Q: The target is small ribosomal subunit protein bS16 from the Patescibacteria group: MLTIRLTRVGKTKQPQYRFIVSEKARDPWGKALEILGTYNPLTEPAGFKVEEERIHHWISKGAQCSDTAWNLFIDHKLVKGEKRKMQSVSKRRKEKLAKKAA

The starting design is an 83-residue minibinder: SERERAKRQAKADIPDALERLFGPGGNRLLAYMVAENFLENGAEADEVLDDFEVVAEHRRLDERKIAEAARELRAIFRRVEAA

Where do they meet?

A: All structures and binding outcomes here are computed, not measured. Binder helix 2 lies against target Tyr17, Tyr39, Met86 and the stretch from Ser66 to Leu72. Helix 3 reaches target Arg8, Lys13, Pro15, Pro41 and Leu42, while helix 1 also meets Met86.

Q: What does Arg28Glu do in the binder's helix 2?

A: Predicted affinity increases, and this mutant becomes the current lead. Arg28 only grazes target Lys83, and Glu28 has no lasting partner. Removing a positive charge near that lysine may help. Elsewhere, binder Glu47 gains a salt bridge to target Arg8, and binder Glu36 hydrogen-bonds to the backbone of target Asp67, though this brings two acids close.

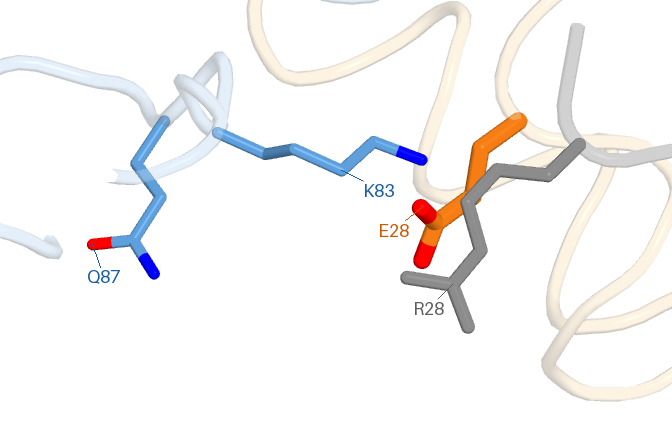
Arg28Glu, with the old side chain gray, the new one orange, and target Lys83 and Gln87 blue. Dashes in these pictures mark polar contacts in a single prediction; the discussion ignores those that don't recur across predictions.

Q: And Glu36Gln/Asn41Asp/Glu47Trp/His58Arg, across helices 2 and 3?

A: The calculation strongly disfavors it. In the current lead, Glu36 hydrogen-bonds to target Ser66 and Thr68, Asn41 bonds to target Arg5 and Leu6, Glu47 pairs with target Arg8, and His58 rests on target Leu42. The mutant cannot be placed reliably, so its contacts offer no explanation.

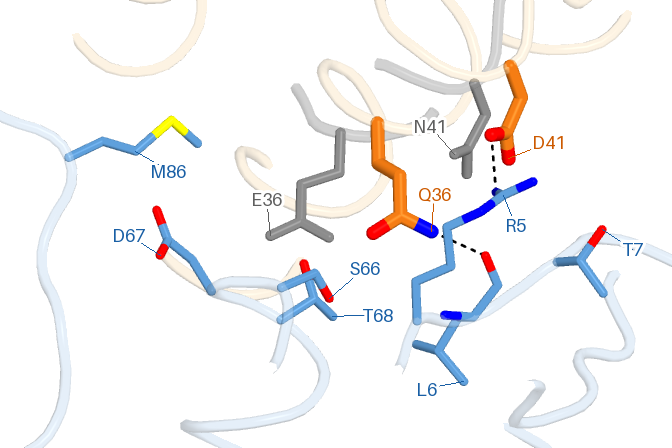
Glu36Gln and Asn41Asp with target Arg5, Leu6, Ser66 and Thr68.

Q: What about Tyr32Met in helix 2?

A: Predicted binding is much stronger, so Met32 joins the current lead. Tyr32 lies against target Met86 and makes hydrogen bonds with Thr68 and Arg84. Methionine nestles among target Asp67, Asn71, Arg84, Lys85 and Met86, suggesting that a flexible, nonpolar chain fits better than a rigid ring. Binder Asn37 and His58 also gain hydrogen bonds, to target Tyr17 and the Thr43 backbone respectively.

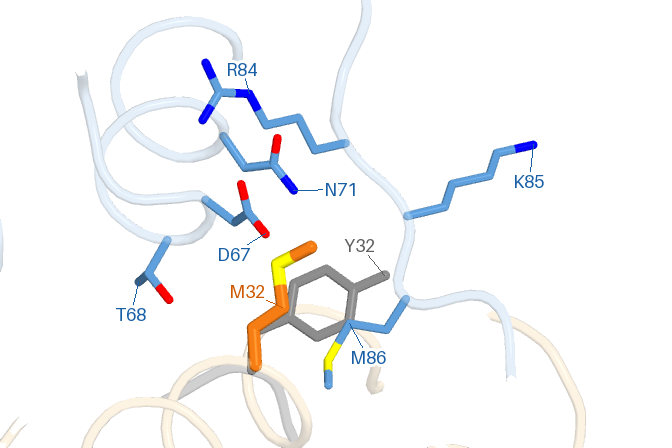
Tyr32Met with target Asp67, Asn71, Arg84, Lys85 and Met86.

Q: How does His58Lys fare in helix 3?

A: It underperforms in silico. Histidine touches target Leu42 and Thr43 and hydrogen-bonds to the latter's backbone. Lysine keeps only Leu42, so the compact ring probably suits this target loop better than a long, charged chain.

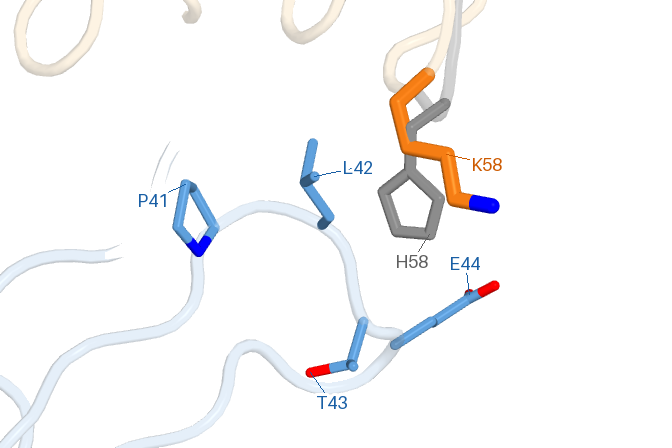
His58Lys with target Leu42 and Thr43.

Q: What happens with Pro15Gln/Ala31Leu/Glu47Ala/Asp51Gly, spanning all three helices?

A: Predicted affinity decreases sharply. Binder Glu47 and Asp51 both give up salt bridges to target Arg8, although binder Asp50 picks one up. Gln15 shifts from target Met86 to Gln87 and Ser88, while binder Leu31 reaches Met86. The lost bridges are plausible causes, and glycine may loosen helix 3, but no mutation is isolated.

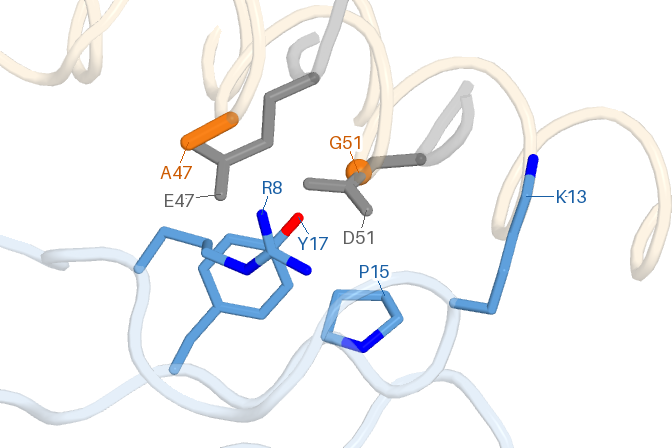
Asp51Gly and Glu47Ala with target Arg8, Pro15 and Tyr17.

Q: And Asp16Ile/Met33Gln/Ala35Leu/His58Phe, also spread over the helices?

A: This is expected to be a much weaker binder. Met33 lies against target Tyr17, Tyr39 and Thr68, whereas polar Gln33 retains only Tyr17. Phe58 keeps histidine's neighbors, but its ring cannot hydrogen-bond to target Thr43. These losses may outweigh Ile16's new contacts with target Val89, Arg93 and Leu97. Binder Leu35 finds no consistent partner.

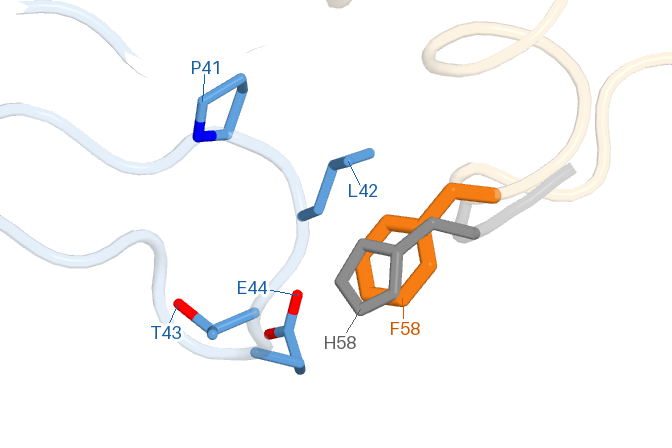
His58Phe with target Leu42 and Thr43.

Q: What of Met33Ile/Glu40Tyr/Glu47Asp/Asp51Leu in helices 2 and 3?

A: It underperforms heavily in silico. No dependable bound arrangement emerges, so the cause is uncertain. Leu51 cannot form a salt bridge with target Arg8, Asp47 has less reach toward it, and branched Ile33 may fit target Tyr17 and Tyr39 poorly. The original Glu40 only skims target Ala25.

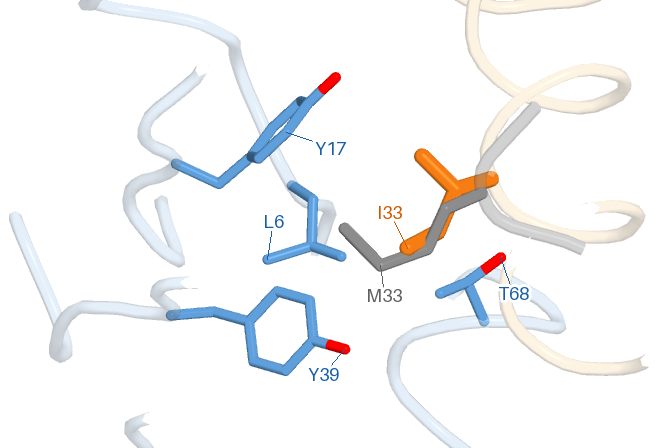
Met33Ile with target Tyr17, Tyr39 and Thr68.

Q: How about Lys11Arg/Pro15Thr/Ala31Leu/Glu47Gly, the first two in helix 1?

A: Predicted binding is weaker. Arg11 and Leu31 settle against target Met86, while Thr15 leaves it for target Gln87 and Ser88. Gly47 loses target Arg8 altogether, and binder Asp51 fits less closely against that arginine. A looser hold there may contribute.

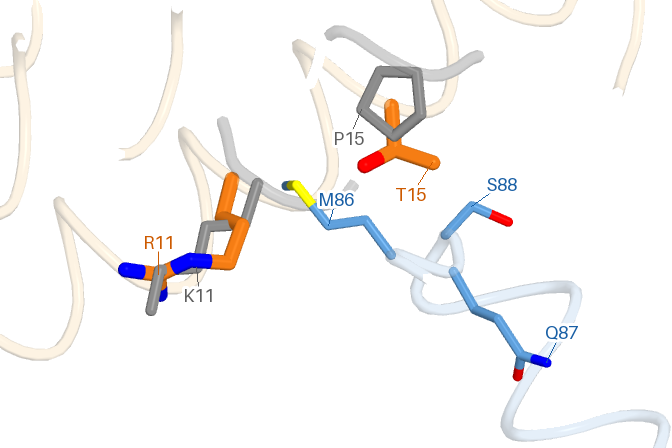
Pro15Thr and Lys11Arg with target Met86, Gln87 and Ser88.

Q: What does Ala12Ser/Met32Gln/Asn37Lys/Asn41Gln do in helices 1 and 2?

A: It is disfavored by the calculation. Gln32 trades some of methionine's close fit for hydrogen bonds to target Asn71 and Arg84. Ser12 loses alanine's snug contact with target Ser88 and Val89. Lys37 still bonds to target Tyr17, but Gln41 loses the bond to target Arg5. The added polar contacts apparently fail to repay these losses.

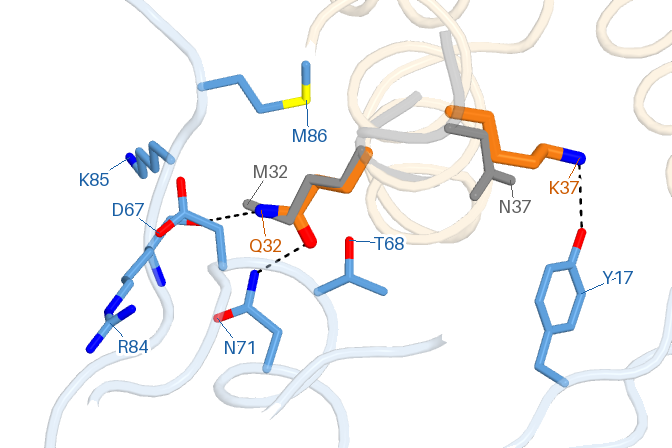
Met32Gln and Asn37Lys with target Tyr17, Asn71, Arg84 and Met86.

Q: And Ala12Ile/Asn37Gln/Ala43Gly/Glu47Gln, touching each helix and a loop?

A: It outperforms in silico, and all four mutations enter the current lead. Gln37 swaps a hydrogen bond with target Tyr17 for one with the Leu6 backbone, while resting against the tyrosine. Binder Met33 and Glu36 also gain contacts with target Leu6. Gln47 stays against target Arg8 without the salt bridge, Ile12 merely brushes target Gln87, and loop position 43 remains unengaged. Closer engagement of the Leu6 strand may explain the gain, but credit belongs to the whole set.

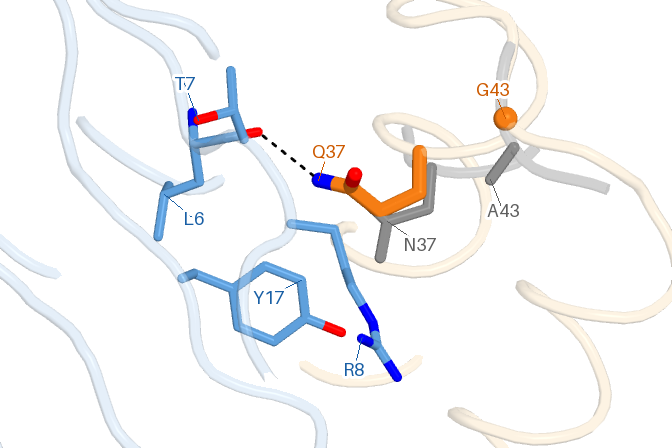
Asn37Gln and Ala43Gly with target Leu6, Arg8 and Tyr17.

Q: What about Pro15Ala alone, in binder helix 1?

A: Predicted affinity is essentially unchanged, so the current lead keeps proline. Alanine meets target Met86 as proline does, suggesting that this contact does not need the ring.

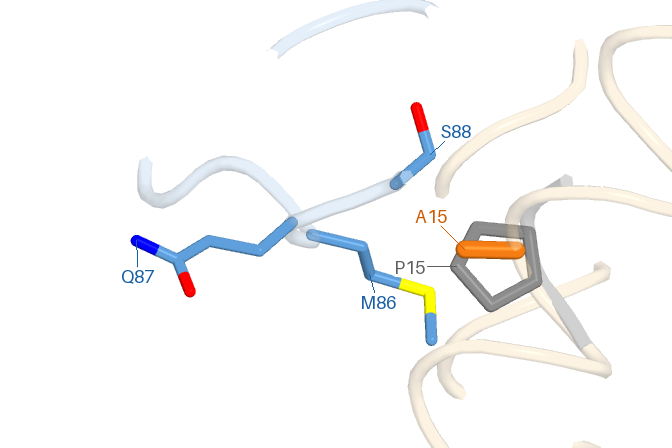
Binder Pro15Ala with target Met86, Gln87 and Ser88.

Q: And Asp50Gly in helix 3?

A: The calculation has no clear preference, and Asp50 stays. Glycine loses the salt bridge to target Lys13, while binder His58 regains its bond to the target Thr43 backbone. The bridge seems dispensable, or shifts elsewhere offset its loss.

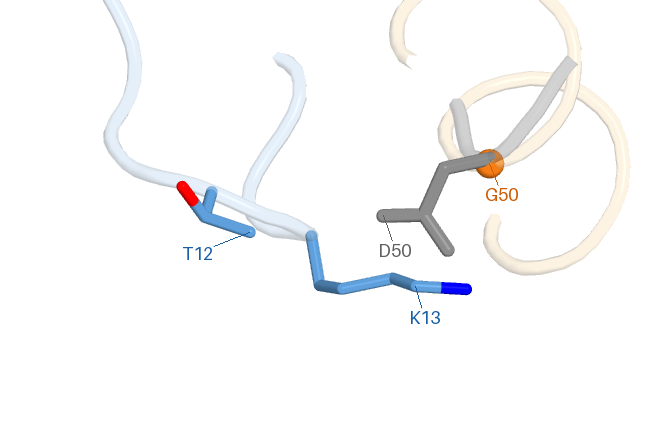
Asp50Gly with target Thr12 and Lys13.

Q: How does Asn41Lys do in helix 2?

A: Predicted affinity decreases. Asparagine hydrogen-bonds to target Arg5 and the Leu6 backbone, and lysine holds neither. A short amide can both donate and accept hydrogen bonds, whereas lysine only donates and may be repelled by the arginine. Binder Met32 also loses contact with target Asn71 and Arg84.

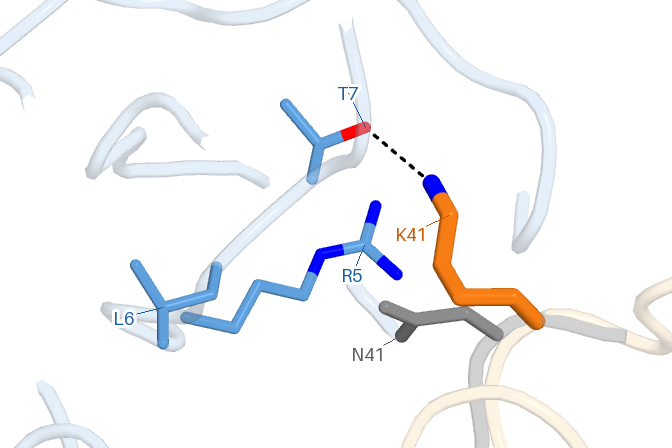
Asn41Lys with target Arg5, Leu6 and Thr7.

Q: What comes of Glu28Lys/Met32Ile/Met33Leu/Gln47Met, mostly in helix 2?

A: Predicted binding is far weaker. In the current lead, Glu28 touches target Lys85 and bonds to the Met86 backbone, while Lys28 does neither. Ile32 retains only target Asp67 and Thr68, Leu33 loses target Leu6 and Tyr39, and Met47 hardly reaches target Arg8. Branched side chains may lack methionine's reach at 32 and 33, though the other mutations could matter too.

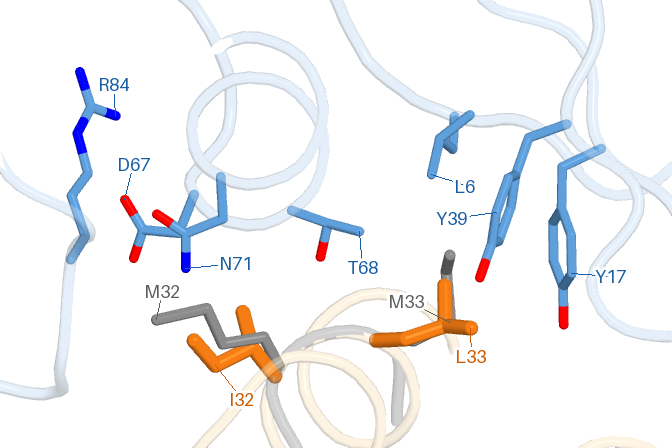
Met32Ile and Met33Leu with target Leu6, Tyr17, Tyr39, Asp67 and Thr68.

Q: What about Val55Leu in helix 3?

A: It performs about equally in silico, so valine remains. Leucine keeps target Pro41 and adds target Pro15, but binder Asp50 loses its bridge to target Lys13. The extra nonpolar contact brings no evident net benefit.

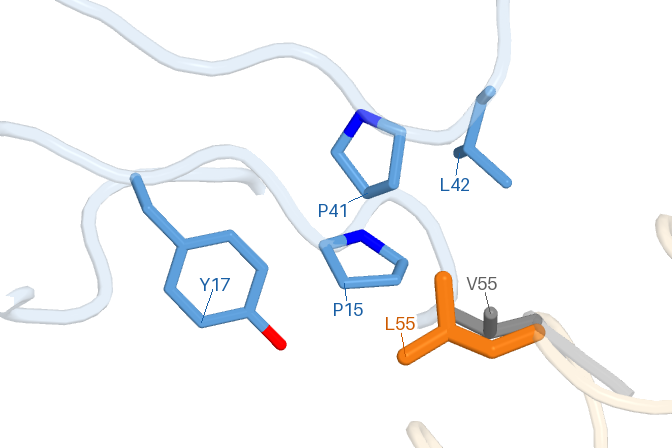
Val55Leu with target Pro15 and Pro41.

Q: And Glu36Pro/Gly42Ala/Asp50Glu/Val55Ile, running from helix 2 into helix 3?

A: This mutant is strongly disfavored by the calculation. Pro36 forfeits glutamate's hydrogen bonds to target Leu6, Ser66 and Thr68 and may distort helix 2, where both methionines lose contacts. Glu50 touches target Lys13 without a salt bridge, Ile55 adds target Pro15, and loop position 42 stays unengaged. Proline is the likeliest cause, though it is not tested alone.

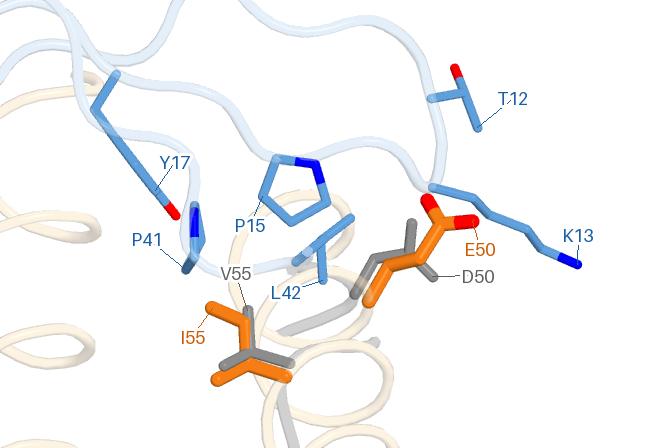
Val55Ile and Asp50Glu with target Lys13, Pro15 and Pro41.

Q: How does Ile12Asn/Glu36Asp/Glu40Asp/Asn41Tyr fare in helices 1 and 2?

A: A much weaker binder is expected. Asp36 still bonds to target Thr68 but loses Ser66 and Leu6, plausibly because it is shorter. Tyr41 leans on target Arg5 and Ala25 without asparagine's hydrogen bonds. Binder positions 12 and 40 make only glancing contact before and after, so suspicion falls on 36 and 41.

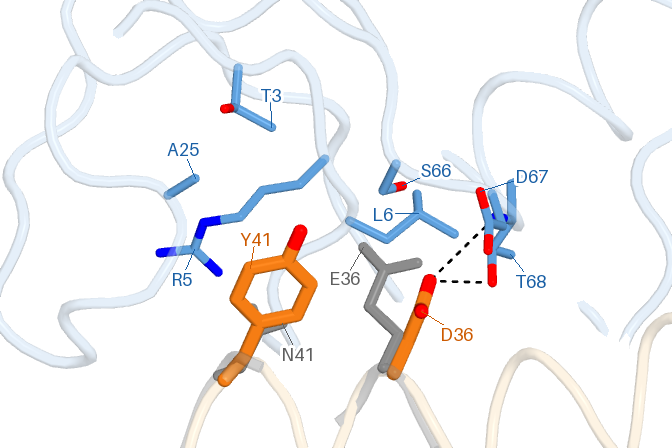
Asn41Tyr and Glu36Asp with target Arg5, Leu6, Ala25, Ser66 and Thr68.

Q: Which design is best overall?

A: The current lead, carrying Ala12Ile/Arg28Glu/Tyr32Met/Asn37Gln/Ala43Gly/Glu47Gln. Its predicted binding is far stronger than the starting design's, and its interface is modelled with confidence. Its sequence is: SERERAKRQAKIDIPDALERLFGPGGNELLAMMVAEQFLENGGEADQVLDDFEVVAEHRRLDERKIAEAARELRAIFRRVEAA

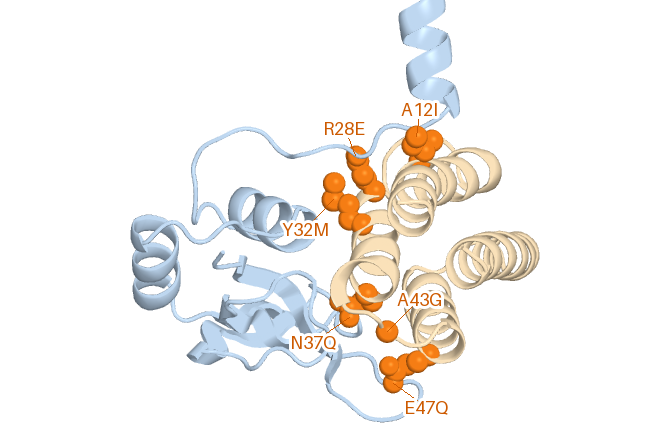
The final complex, with the target pale blue, the binder pale orange, and side chains that differ from the start as orange spheres.

Q: What does this target want from a binder?

A: The predictions favor an interface carried by helix 2. Single mutations give the clearest support: methionine over tyrosine at 32, between target Asn71 and Met86; glutamate over arginine at 28, near target lysines; and asparagine over lysine at 41, bonding to target Arg5 and Leu6. Combined mutants suggest methionine at 33 against target Tyr17 and Tyr39, glutamate at 36 to reach target Ser66 and Thr68, and glutamine at 37 for the target Leu6 backbone.

On helix 3, they favor histidine at 58 beside target Leu42 and Thr43 and, less certainly, Asp51 with glutamine or glutamate at 47 around target Arg8. Binder positions 15, 50 and 55 tolerate the single mutations tried.

The predictions argue against lysine at 41 or 58. With less certainty about individual causes, they also disfavor branched or polar replacements for the two methionines, proline or a shorter acid at 36, and stripping away the side chains that hold target Arg8.